Client: A lone tryptophan stands out at the site of interest on this target, a peptidyl-prolyl cis-trans isomerase. The binder is a nanobody.

The target sequence: MRSFITLLCSLTALTFSACQSSSQSTKSAAEPKESSSQVEAPIVTDIDIALYTSAGVIEAKLYASKTPVTVANFLNLAQRGYYNGLRFHRVIPDFMIQGGDPYGTGAGGPGYRFEDEFHPALRHNRAGIFSMANAGPGTNGSQFFITHKATSWLDQRHSVFGEVTKGQSVVNKIRQGATIERIEILDSTDALFAQQARRIAAWNRVLVANGY

The starting binder: EVQLQASGGGLVQAGGSLRLSCAASGRTSDILTVAWFRQAPGKEREFVTAIELRVDRTSYTDSVKGRFTISRDNAKNTVYLEMNSLKPEDTAVYYCATTLVIRSGSVPSEEAYNYWGQGTQVTVSS

Consultant: That is the target's W153, on a helix. Every structure and binding effect we discuss is computed, and none is measured. Each step makes swaps in the parent sequence, meaning the best binder so far.

Client: The first step is D30V, in CDR1. Tighter or looser binding?

Consultant: The starting binder has no reliable placement on the target, so D30 has no known partners. Predicted binding is neither, really. Trading the acid for valine leaves the placement unsettled, and the parent sequence stays.

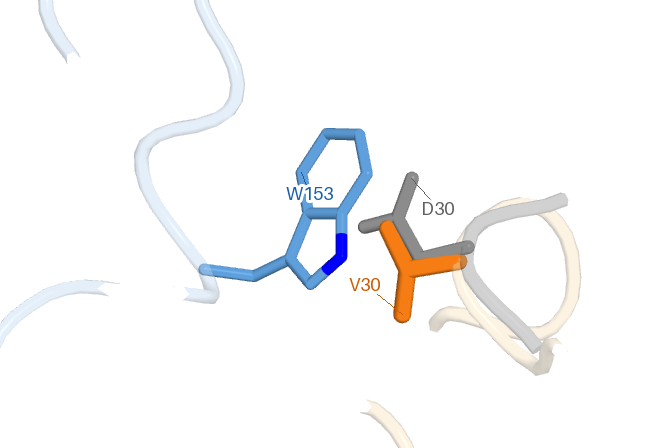
D30V with target W153, showing the old side chain in gray, the new one in orange and target residues in blue. Only one of the repeated predictions is pictured each time, with dashes for its possible hydrogen bonds; a bond that most other predictions lack is treated as absent in the text.

Client: I need a short answer: what is the expected effect of S104A, in CDR3?

Consultant: It is expected to diminish binding, and is dropped. Alanine removes a hydroxyl, but neither version docks convincingly, so contacts cannot explain the loss.

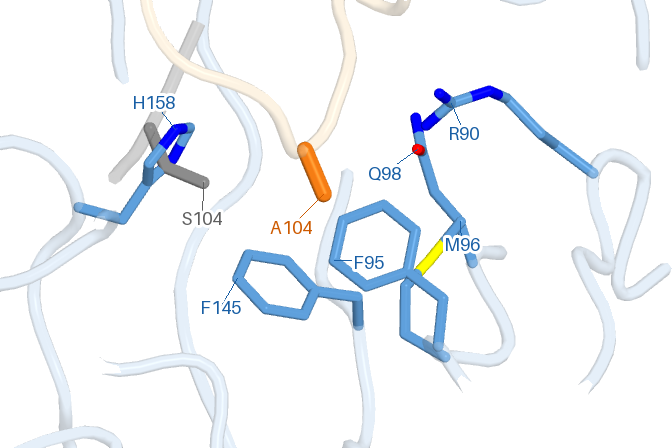
S104A, with the old binder laid onto the new pose, among target R90, F95, M96, Q98, F145 and H158.

Client: Good or bad for binding: E52W in CDR2 with S106Y in CDR3?

Consultant: Bad, by prediction. The two aromatic side chains bring no dependable pose, and neither can be blamed separately. Both are discarded.

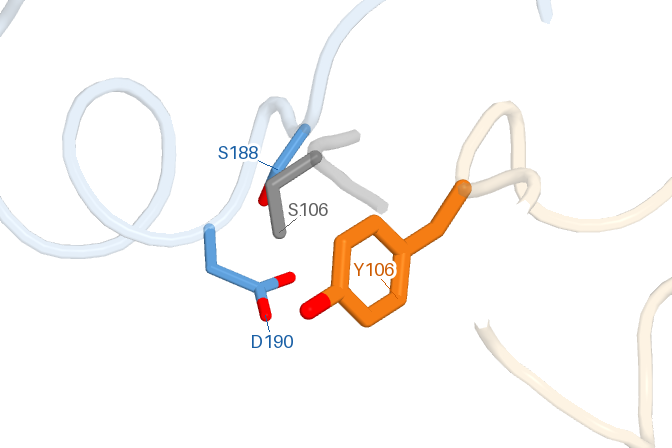
S106Y, with the old binder laid onto the new pose, near target S188 and D190.

Client: Is binding worse or better with I102F, in CDR3?

Consultant: Worse, as modelled. The placement is uncertain with either the branched side chain or the larger ring, so the cause is unclear. Isoleucine stays.

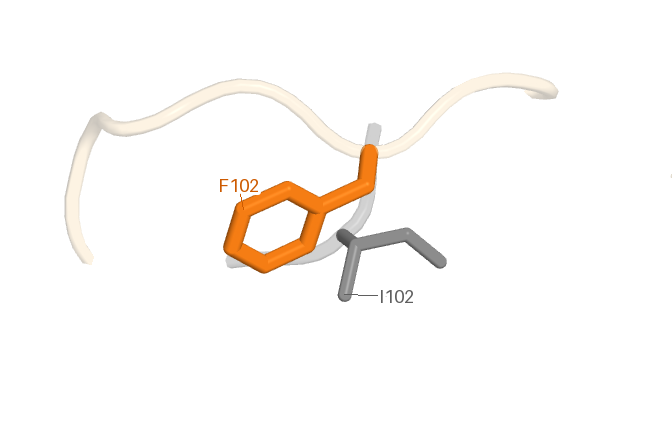
I102F, with the old binder laid onto the new pose and no target residue close enough to draw.

Client: Could D30L with L32W, both in CDR1, cost the binder some grip?

Consultant: Yes, the predicted grip loosens. The loop becomes more hydrophobic without finding a definite seat, and the starting binder remains the parent sequence.

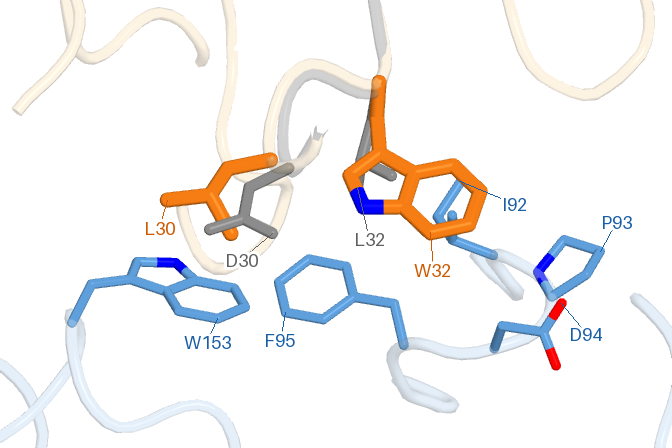
L32W and D30L, with the old binder laid onto the new pose, near target I92, P93, D94, F95 and W153.

Client: Tighter or looser after G105R, which replaces a CDR3 glycine with no established contacts?

Consultant: Far tighter, by prediction, and the binder now has a credible pose. Its R105 lies against target A135 and makes a backbone-to-backbone hydrogen bond with target G106. Glycine could make that bond too, so the gain may come from added packing or a less flexible loop. G105R is carried forward.

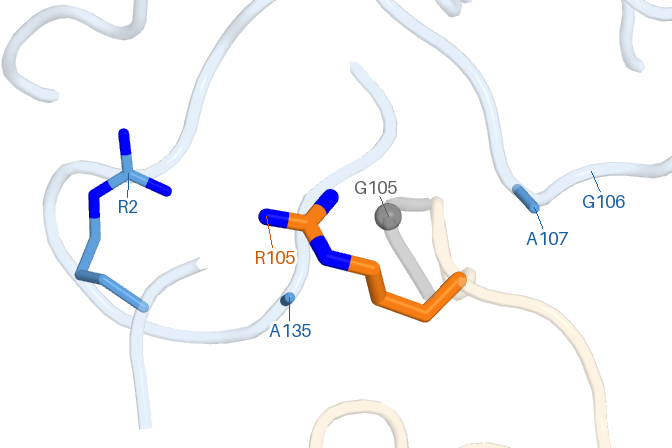
G105R with target R2, G106, A107 and A135.

Client: Next come T33I, R57L, R103K and S106A, spread over all three CDRs. What effect is expected?

Consultant: In the parent sequence, T33 has no lasting contact and S106 grazes target G106 and A107. Binder R57 and R103 both sit near the like charge of target R90, with R103 resting on it and bonding through its backbone to target Q98. The set is expected to diminish binding greatly, and is dropped. The pose becomes unreliable despite one less positive charge. Losing the packing of R103 may matter, but nothing isolates it.

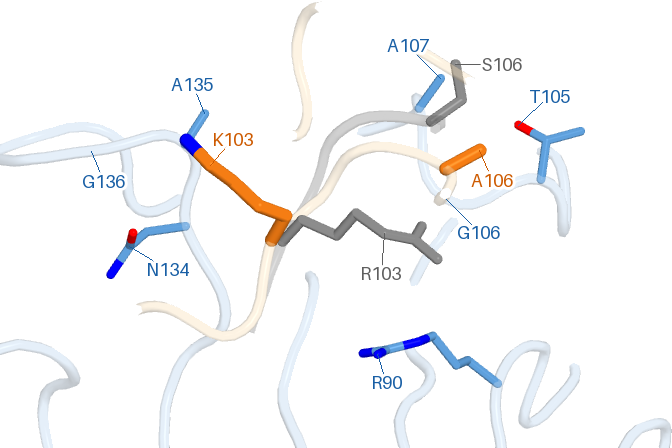
R103K and S106A with target R90, G106, A107, N134 and A135.

Client: Binder L100, in CDR3, leans on target R157. Is L100V good or bad?

Consultant: Good for predicted binding, and it is kept. Valine meets the same arginine. A shorter, beta-branched side chain might steady the loop, though the contacts show no clear reason.

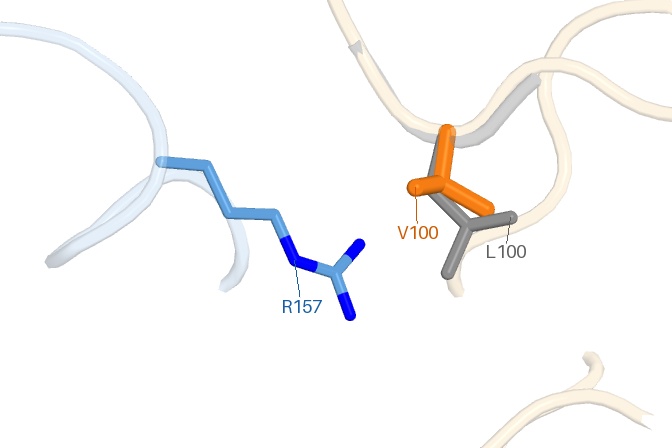
L100V beside target R157.

Client: In CDR2, R54 lies against target F95 and W153, near the positive charge of target K149. Worse or better with R54I?

Consultant: Much worse, as computed, so this step is rejected. Isoleucine touches target I92 and F95 but loses W153. Arginine can stack its flat end on aromatic rings, which may outweigh the charge repulsion in this particular parent sequence.

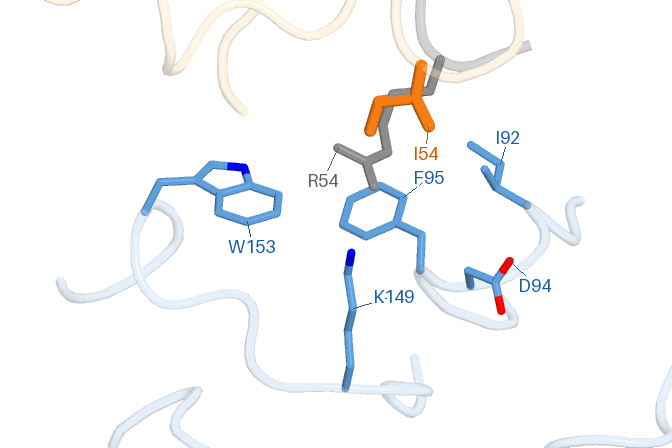
R54I with target I92, D94, F95, K149 and W153.

Client: Could R54I combined with V100L, S104A and P108A in CDR3 cost some grip?

Consultant: Binder R54 and V100 start with the contacts just described, and P108 has no regular partner. S104 nestles against target A133, N134 and Q143, bonding through its backbone to the latter two and through its hydroxyl to the N134 backbone. No, the predicted grip tightens, and all four swaps enter the parent sequence.

A104 keeps everything but the hydroxyl bond, I54 touches target F95, L100 meets target R157, and A108 stays clear. Binder N114 also gains a hydrogen bond to the backbone of target A135. I54, L100 and A104 each lost an earlier single comparison, so their effects seem to depend on context. P108A might let the loop resettle, but no one swap can take the credit.

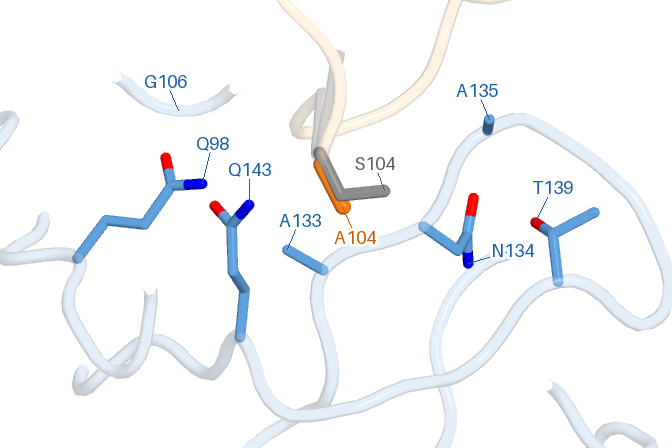
S104A with target Q98, A133, N134, A135 and Q143.

Client: Binder L32 only brushes target W153 and L154, while N114, in CDR3, has that bond to A135. Tighter or looser after L32I with N114S?

Consultant: Far looser in the prediction, so neither is kept. I32 brushes the same residues, while S114 loses the bond and just reaches target G136. Serine may be too short, although the CDR1 swap could contribute.

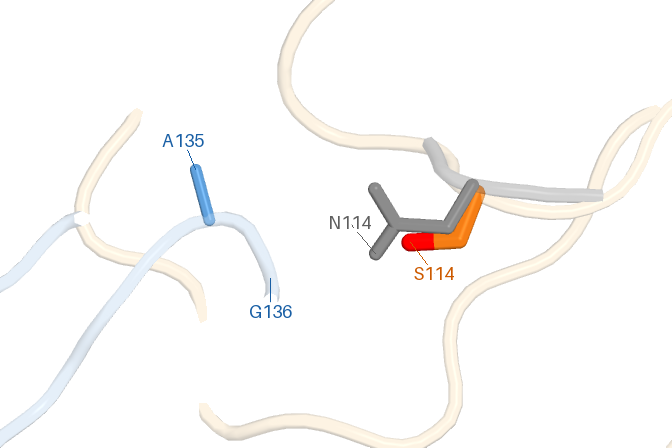
N114S beside target A135 and G136.

Client: Binder I102 sits among target F95, M96, F145, L154 and H158, with backbone hydrogen bonds to N134 and H158. Briefly, what should I expect from I102G?

Consultant: Expect greatly diminished binding, with no trustworthy pose. Glycine probably leaves that largely hydrophobic pocket empty and loosens the backbone that makes the bonds. The parent sequence stands.

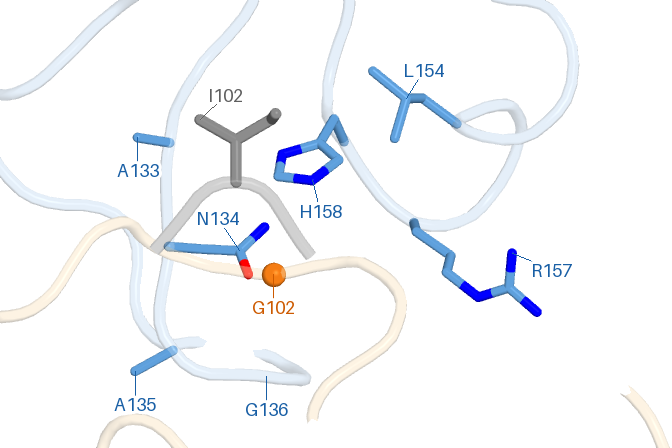
I102G, laid onto the earlier design's pose, with target A133, N134, L154, R157 and H158.

Client: Good or bad: E52W, V101Y, I102Y and R103T together?

Consultant: Binder E52 forms a salt bridge with target R90, and V101 touches target N134, R157 and H158. I102 fills the pocket, and R103 meets target R90 and Q98. The set is bad for modelled binding and is discarded.

The binder adopts a different pose. W52 lies on target A135, G136 and P137, and Y101 on target T105 and G106. Y102 moves beside target A107, A133 to A135 and Q143, its backbone bonding to Q98 and G106, while T103 takes over a backbone bond to target N134. The tyrosines may be too bulky for the earlier arrangement, and the salt bridge is also gone.

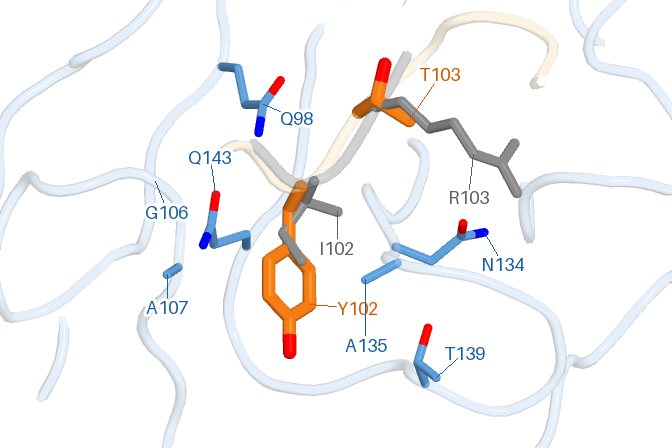
I102Y and R103T, with the old binder laid onto the new pose, near target Q98, G106, A107, N134 and Q143.

Client: Binder A104 fits against target A133, N134 and Q143. R105 holds target G106 and A135, near the like charge of target R113. Worse or better with A104Q and R105L?

Consultant: Far worse, by prediction, and no clear placement survives. Glutamine may crowd a small space, or leucine may be a poor substitute for the arginine. Both swaps are dropped.

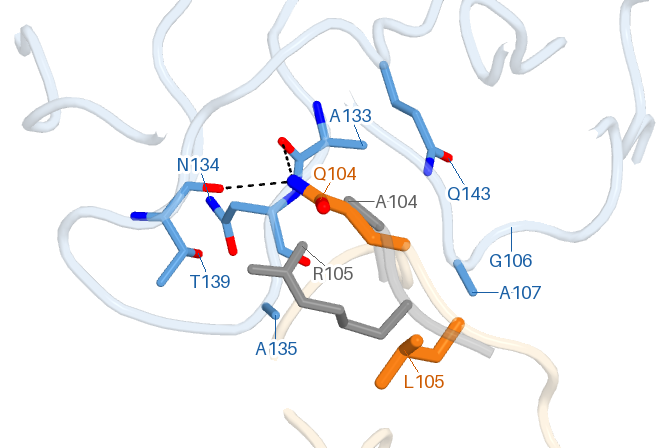
A104Q and R105L with target G106, A133, N134, A135 and Q143.

Client: Could D30R, L32G, L100I and R103N cost some grip?

Consultant: Binder D30 and L100 both rest on target R157, D30 with a salt bridge. L32 skims target W153 and L154, and R103 engages target R90 and Q98. Yes, the computed grip loosens sharply, and the set is rejected. The pose becomes doubtful. Turning a salt bridge into repulsion is a plausible cause, but any of the four could contribute.

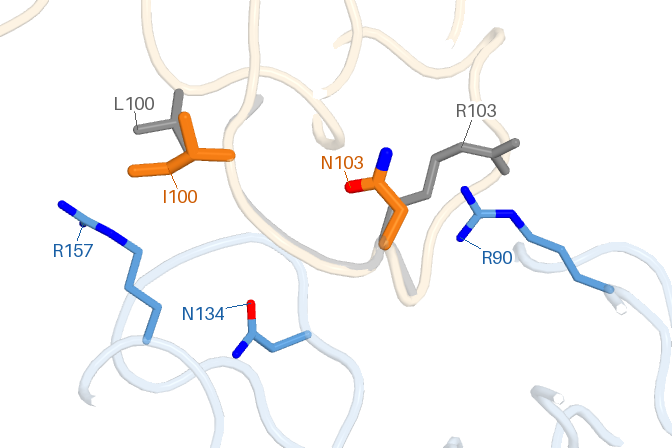
R103N and L100I with target R90, N134 and R157.

Client: Binder V101 is tucked against target N134, R157 and H158. Tighter or looser after V101G alone?

Consultant: Far looser, as modelled, with no settled pose. Valine likely supplies both packing and stiffness next to the pocket residue, and it stays.

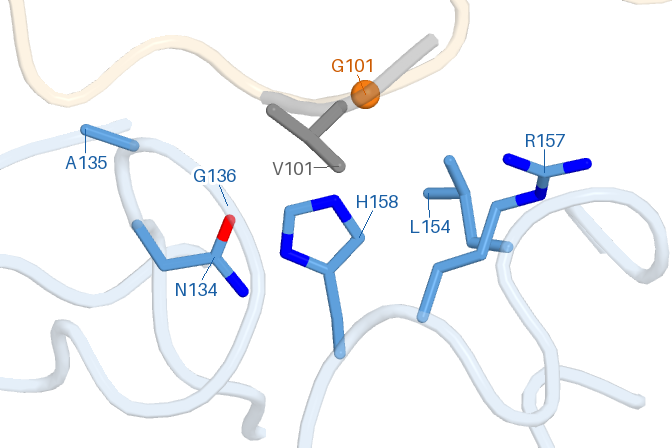
V101G with target N134, L154, R157 and H158.

Client: What is the expected effect of I102N, replacing the isoleucine in that pocket?

Consultant: It is expected to diminish binding greatly, and is not kept. The docking is again uncertain. Asparagine is of broadly similar size, which suggests that its polar amide is costly to bury among the target's phenylalanines, methionine and leucine.

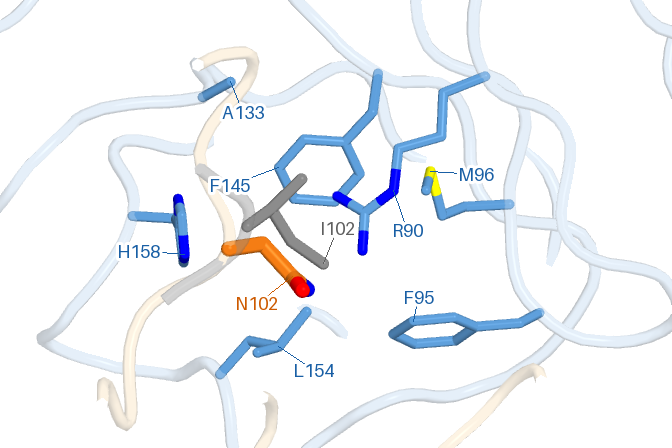
I102N, laid onto the earlier design's pose, with target F95, M96, F145, L154 and H158.

Client: Binder V55, in CDR2, touches target I92, and I102 still occupies the pocket. Good or bad: V55A with I102V?

Consultant: Good, by prediction, and both are kept. A55 still touches target I92. V102 gives up target F95 but retains M96, F145, L154, H158 and both backbone bonds. Elsewhere, binder R57 gains a hydrogen bond to the backbone of target V91, and binder E111 a salt bridge with target R113. Smaller side chains may let the loops settle closer, though the two effects cannot be separated.

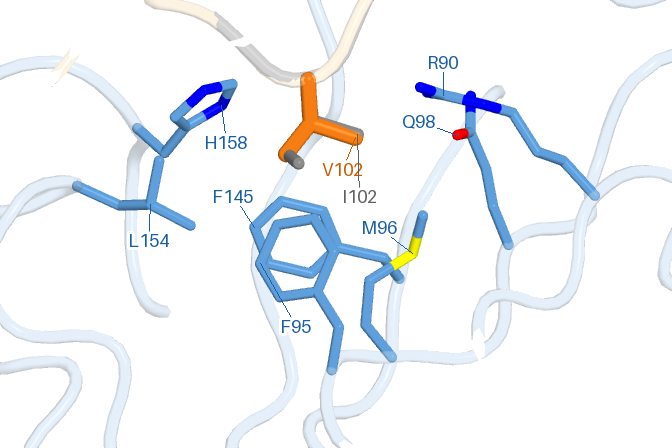
I102V with target R90, F95, M96, Q98, F145, L154 and H158.

Client: Which design comes out best overall?

Consultant: The one from that step, carrying R54I, V55A, I102V, S104A, G105R and P108A. It is predicted to bind far better than the start, with a confidently modelled interface.

Its sequence: EVQLQASGGGLVQAGGSLRLSCAASGRTSDILTVAWFRQAPGKEREFVTAIELIADRTSYTDSVKGRFTISRDNAKNTVYLEMNSLKPEDTAVYYCATTLVVRARSVASEEAYNYWGQGTQVTVSS

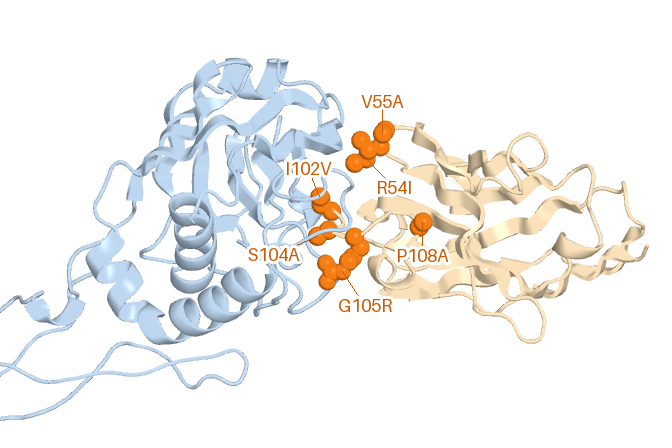
The whole final complex, with the target pale blue, the binder pale orange and side chains that differ from the start as orange spheres.

Client: So what does this target want from a binder?

Consultant: The predictions favor an interface carried by CDR3 positions 100 to 105, whose backbone bonds to target Q98, G106, N134, Q143 and H158. They favor valine at 101, a branched hydrophobic residue such as valine or isoleucine in the pocket at 102, a small residue at 104, and arginine at 105. Arginine at 103 and asparagine at 114 look worth keeping, though they change only alongside other swaps.

Around that core, binder acids pair with target arginines: E1 and D30 with R157, E52 with R90, and E111 with R113. Binder I54 and A55 cover target F95, W153 and I92, but isoleucine at 54 fares well only in combination. The predictions argue against glycine at 101 or 102, a polar residue at 102 and, less firmly, aromatic bulk there or swaps that break those salt bridges.